Editing an antibody Fv against threonyl-tRNA synthetase

The target is threonyl-tRNA synthetase (TARS, thrS) from Nitrososphaerota, possibly a single domain of it: MIYALLEKFAKQIKNGERPQFPLWLAPAQVRLIPLKDDFLEFTSKLANKLTEQNIRVDIDDRNDTINKRIRDAEKEWISYVLVIGEKEVNSPSLSVRDRATGDVRQLPLEDFVKEIKDATNGKPVSKLNSAILLSQRPQIMV

The starting Fv, with its heavy chain (HC) and light chain (LC) each numbered sequentially: VH: EVQLQESGPSLVKPSQTLSLTCSVTGVSVTSDNLNWIRKFPGNKFEYMGYIDDYGNLYYNPSLKSRISFTRDTSKNQFYLKLNSVTTEDTATYYCAIGSPQIWGAGTTVTVSS VL: DVVMTQSPVSLPVSLGDQASISCRSSQSVEDDLGDQWLHWFLQKPGQSPKLLIYKATNRASGVPDRFSGSGSGTDFTFKISRVEAEDLGVYFCFQWATKVPTFGGGTKLEIK

Predicted structure:
């Protein structure tokens, strides 16, 4: 299993494509990035709702720039990235950055959950195996 | 200070295309949702749709076959086109930004022969 | 479409009175996160609508604390604790819980 996935990822990179986890295998399927601490309460409510739906979600609450946090999510191949700012807390729709298409789409939480459920239908369900808040994860010195 | 101003014809004949412009000052047209809303005689509002800050479009399904929105970031304007108008399209047309929280003054358009 | 029913259609008051306006939606305006997507606007004659209350209970910036909103699901109330002359006009409720946002028919606040 893992060797076939590594070969697939290597072929994608060799062909100039973006490597992608199959969604059901991604360690975190969704990353939420609050623009500032004022949005943490909303972000936590959203994360709890996603977790209740068996979606692996984490929150990048680190004190880094938004651009660095987005780049880190890209380096980790996070399938869906949601930036949470003033606009997002005042809209009934989520702004979903989709790694597979490179687009940002507007859709309600219900539709987003359905999209993930449909894409993982018939696959094993697992829980997030790390702290939900990135600030509470062990730091790797570089 | 954020300000919006609608402009366009006050009279349009049936079957023609209604074209309206919203001119925005004080904020970029890429900063939030750009809405079109109309008010019929009798205090009846209809939400027509919006352009989001990424440029994605939403149209009210009742108008989807006849309506289109565009924006011009260099002029800081956004636009409404409504094709094949009838007398039932007579209304005051508003542009608005946000959820919607900041509205233009409105422009009254009459559809009549 | 979600039908928004306001009552009363006309509300005559004396200055200093409390005013109360009802808005009922044909389906819940609560989202999956528990937010109530119900807003209140005031439109004075010859003016554009102004947002007063968003998400049922939150006052917009610059709105006096004599204005308040309450309710959840399908039943909402807008109140003015002490009506002032500048408060006269037509009040509209508005829902954004569905893909097609909709407005109530309006309540005209006027002097007795």

Every structure and every effect on binding described here is a computed prediction, and none has been measured.

Step 1. The LC D32L form of the binder is predicted to grip the target more tightly. In CDR-L1, the aspartate packs on target L109, makes a backbone hydrogen bond to target K49 and sits near the like charge of target E110. Leucine gives up the hydrogen bond but lies against both L109 and E110, while HC Y58 picks up a contact with target Q106. Fuller packing on this helix is a plausible source of the gain. The variant becomes the parent sequence.

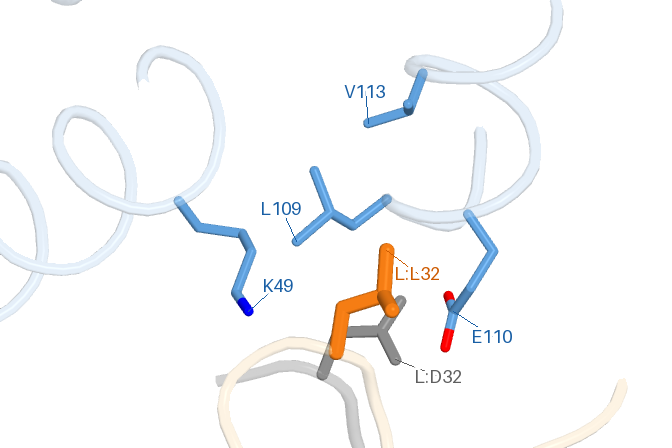
LC D32L beside target K49, L109, E110 and V113, with the old side chain gray, the new one orange and the target's residues blue. Dashes in these pictures mark polar contacts in a single prediction; only those that persist from model to model count as bonds in the text.

Step 2. If the binder is edited by LC D31N, it is expected to bind just as strongly. Aspartate and asparagine alike only graze target E110, so the charge at this CDR-L1 position probably matters little. The parent sequence stays.

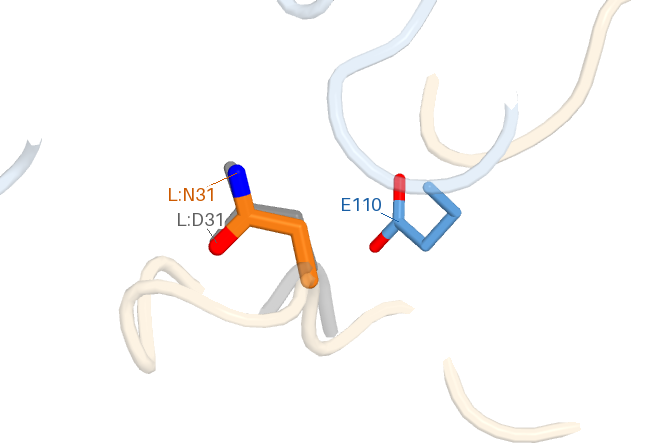
LC D31N with target E110.

Step 3. For HC D32A/Y50L/Y54L together with LC L33D, the predicted result is a large loss relative to the parent sequence. Beforehand, HC D32 rests on target K87, HC Y54 rests on target V104, and HC Y50 has no consistent contact. LC L33 nestles among target F42, K45, L46, K49 and L109, with a backbone hydrogen bond to K45. The variant cannot be placed reliably on the target, so its contacts are unknown. A carboxylate would suit the greasy site around LC L33 poorly, but no single edit can be blamed, and all are dropped.

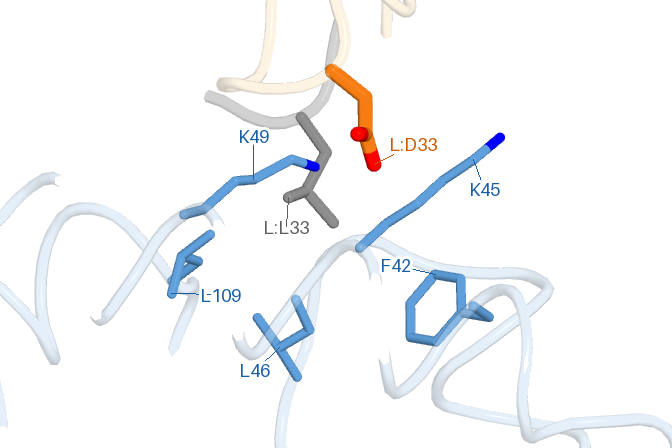
LC L33D with target F42, K45, L46, K49 and L109.

Step 4. Set against the parent sequence, HC Y58L is indistinguishable in predicted binding. The CDR-H2 tyrosine leans on target Q106, whereas leucine finds no lasting partner. That contact seems dispensable, and the tyrosine stays.

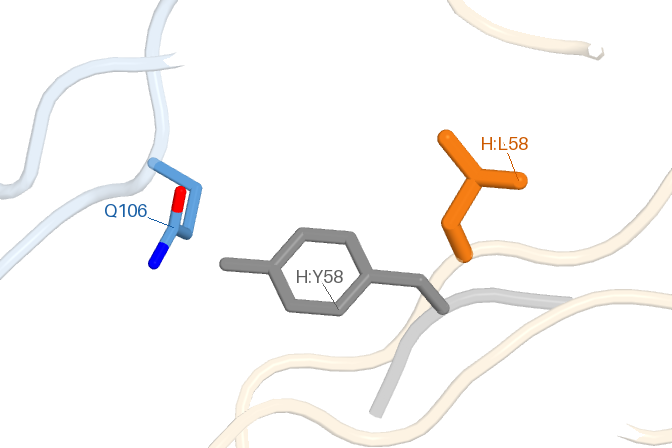
HC Y58L with target Q106.

Step 5. In the model, HC D32S appears to compromise binding severely. The CDR-H1 aspartate packs against target K87, and serine no longer holds any contact. An acid beside a lysine is favorable even without a defined salt bridge, so losing both reach and charge may explain the drop. This also makes HC D32A a suspect in step 3. We keep the aspartate.

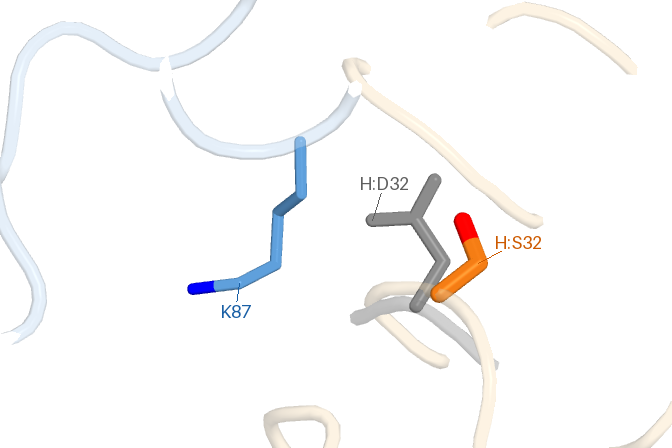
HC D32S with target K87.

Step 6. The computed effect of LC W37K on binding is strongly unfavorable. Although it is a framework residue, the tryptophan covers target N90, S91 and P92, where a helix runs into a loop. With lysine there, the complex has no dependable arrangement. A flexible, charged chain presumably cannot replace the broad ring as a surface for this turn to rest on. The edit is discarded.

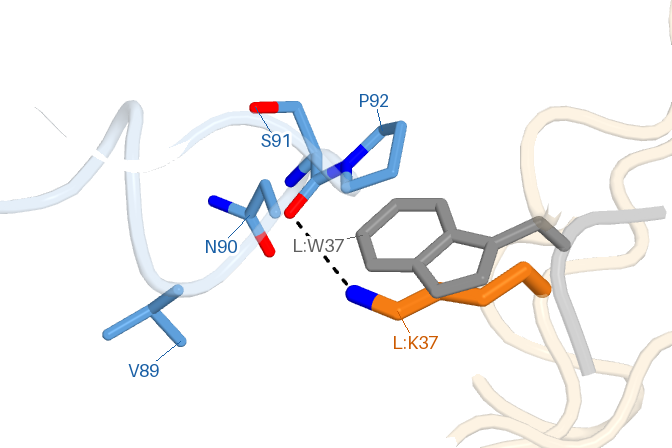
LC W37K with target V89, N90, S91 and P92.

Step 7. The HC P100K form is predicted to hold the target more tightly. The CDR-H3 proline has no stable contact, while lysine reaches target E86 and forms a salt bridge. The surroundings shift too: HC N33 gains a hydrogen bond to target Q106 as HC D52 loses one, and HC S99 settles against target K87. HC D53 stops packing on K87 and moves away from the like charge of target E88. The gain could come from the new ion pair, from freeing the loop of proline, or both. This is the new parent sequence.

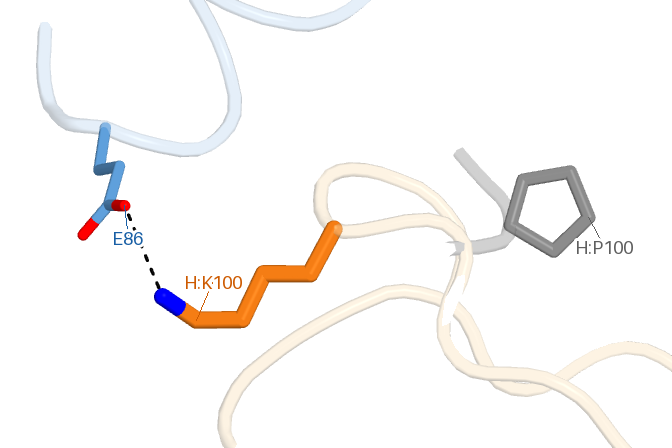
HC P100K with target E86, the old binder laid onto the new pose.

Step 8. Edited by LC T57S, the binder is expected to bind about as strongly as before. Neither side chain at this CDR-L2 position engages the target. The HC K100 salt bridge to target E86 disappears in this model at no evident cost, which cautions against crediting step 7 to that pair alone. The edit is not kept.

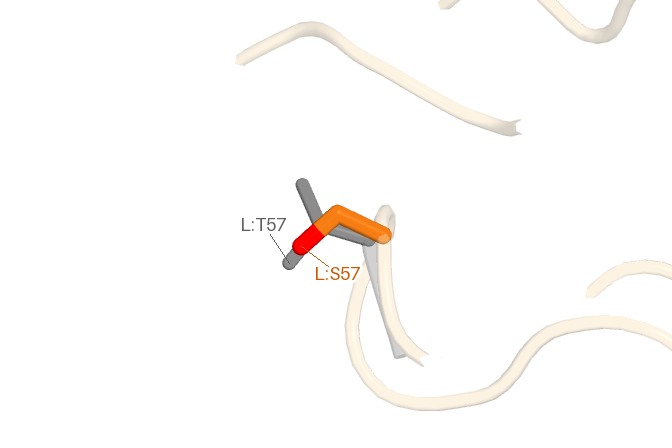
LC T57S, with no target residue close enough to be drawn.

Step 9. For HC T30S/Y58Q/G98L/Q101R, the predicted result is a gain over the parent sequence. None of the old residues is in steady contact with the target, and of the new ones only HC R101, in CDR-H3, brushes target N90. Elsewhere, HC Y54 gains a hydrogen bond to target R97, and LC K55 loses its bond to the backbone of target V89. The contacts do not explain the improvement well, though a change in loop shape is possible. The edits are carried forward together.

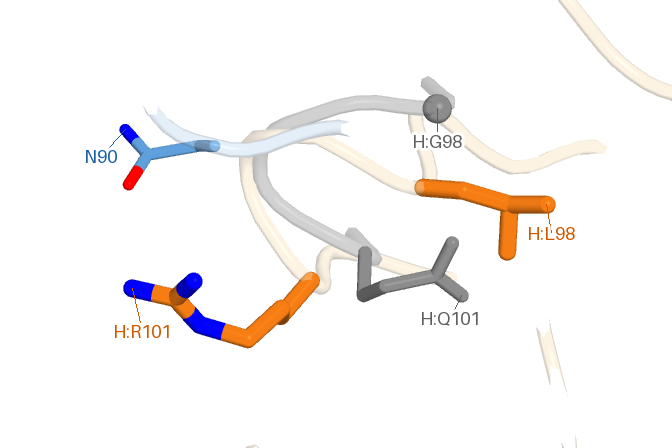
HC Q101R and HC G98L with target N90.

Step 10. Compared with the parent sequence, HC D53Q shows much the same predicted binding. In CDR-H2, a salt bridge to target K87 gives way to a hydrogen bond and packing with the same lysine. HC D52 regains its hydrogen bond to target Q106 and LC K55 its bond to target V89, while HC Y54 lets go of target R97. A neutral polar partner for K87 seems adequate here, but the aspartate stays.

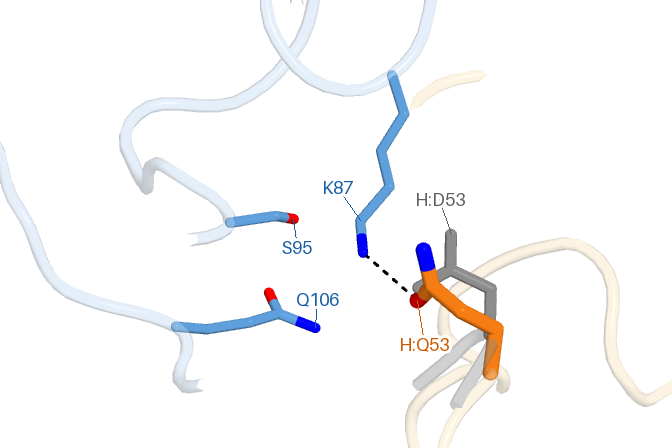
HC D53Q with target K87, S95 and Q106.

Step 11. By the prediction, HC Y54F appears to be neutral. Removing the hydroxyl removes the hydrogen bond to target R97, but the ring still lies on target V104. That suggests the hydrogen bond adds little, and makes it an unlikely explanation for step 9. The parent sequence is unchanged.

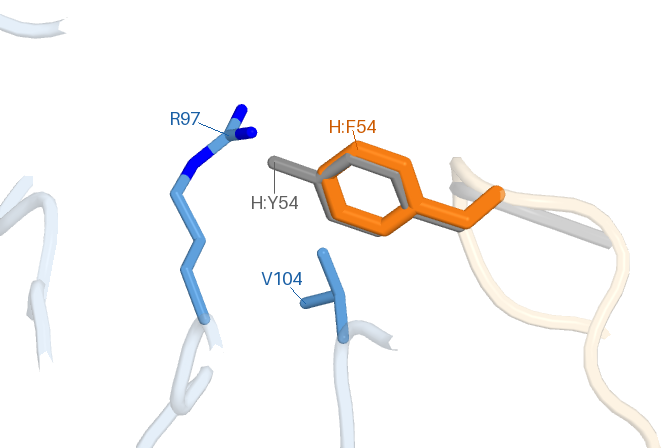
HC Y54F with target R97 and V104.

Step 12. LC L32E has essentially no computed effect on binding. Glutamate packs on target L109 and E110 as leucine does, despite bringing a like charge back beside E110. HC S99 adds a backbone hydrogen bond to target N90, and LC K55 bonds to the backbone of target V89, which may offset some repulsion. Step 1 therefore looks more like a matter of side-chain reach than of charge. Leucine is retained.

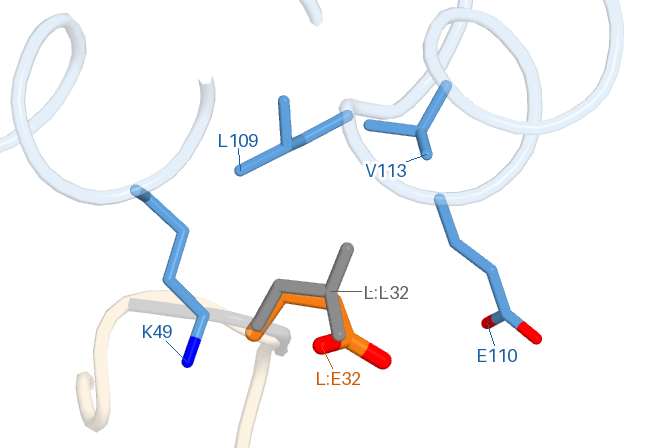
LC L32E with target K49, L109, E110 and V113.

Step 13. The HC R101Q form is predicted to grip the target just as tightly. Restoring glutamine removes the glancing contact with target N90, while LC L32 gains packing on target K49. Since this reverses a single edit from step 9, that gain probably rests on one or more of the others. The parent sequence keeps its arginine.

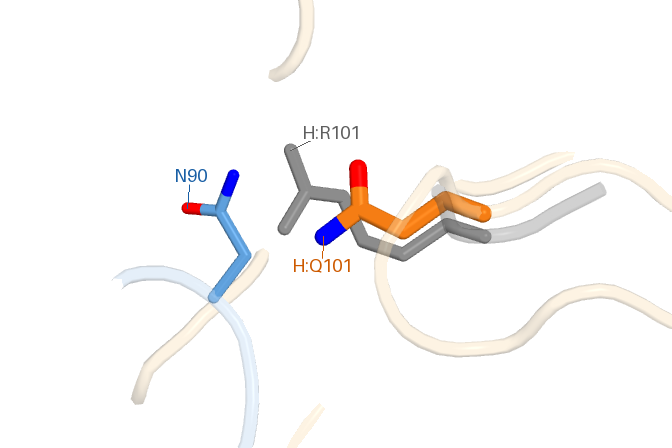
HC R101Q with target N90.

Step 14. With HC R101H, the binder is again expected to bind just as strongly. Histidine makes no persistent contact where arginine skims target N90, consistent with a tolerant position at the edge of the interface. The edit is not adopted.

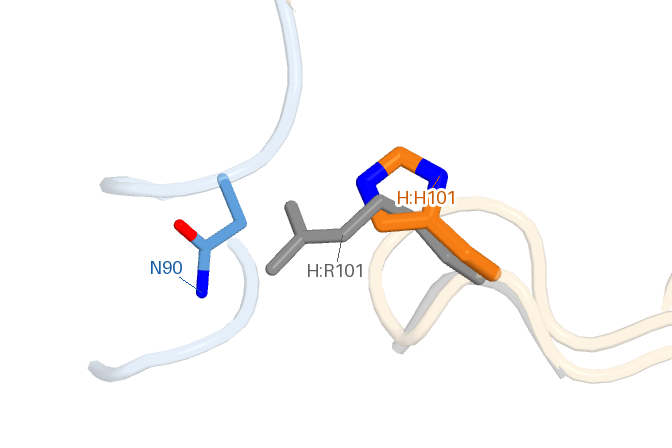
HC R101H with target N90.

The best design is the one from step 9, carrying LC D32L and HC T30S/Y58Q/G98L/P100K/Q101R. It is predicted to bind far better than the starting Fv, with a confidently modelled interface.

Its sequence is: VH: EVQLQESGPSLVKPSQTLSLTCSVTGVSVSSDNLNWIRKFPGNKFEYMGYIDDYGNLQYNPSLKSRISFTRDTSKNQFYLKLNSVTTEDTATYYCAILSKRIWGAGTTVTVSS VL: DVVMTQSPVSLPVSLGDQASISCRSSQSVEDLLGDQWLHWFLQKPGQSPKLLIYKATNRASGVPDRFSGSGSGTDFTFKISRVEAEDLGVYFCFQWATKVPTFGGGTKLEIK

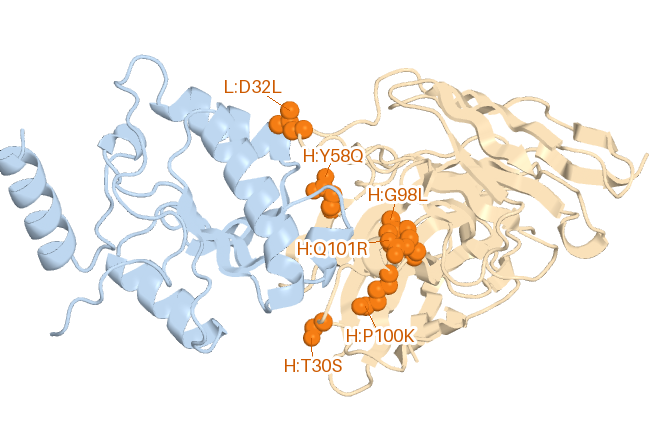
The whole final complex, with the target pale blue, the binder pale orange and the side chains that differ from the start as orange spheres.

Against this target, the predictions favor a broad aromatic residue at LC 37, which joins LC W96 on the target's S91–P92 turn, and an aspartate at HC 32 beside target K87. They favor a side chain at LC 32 long enough to pack on target L109 and E110, and lysine over proline at HC 100, near target E86. Leucine at LC 33 fills the patch around target F42, K45, K49 and L109, although it is never tested alone.

Along the target's strands, the models accept either tyrosine or phenylalanine at HC 54 on V104, with HC N56 bonding to that residue's backbone and HC N33 and Y50 meeting Q106. HC 53 can face target K87 with an acid or an amide, and LC 31, LC 57, HC 58 and HC 101 tolerate the changes tried. What the predictions most clearly disfavor is trimming HC D32 to serine or replacing LC W37 with lysine, and with less certainty, putting an acid at LC 33.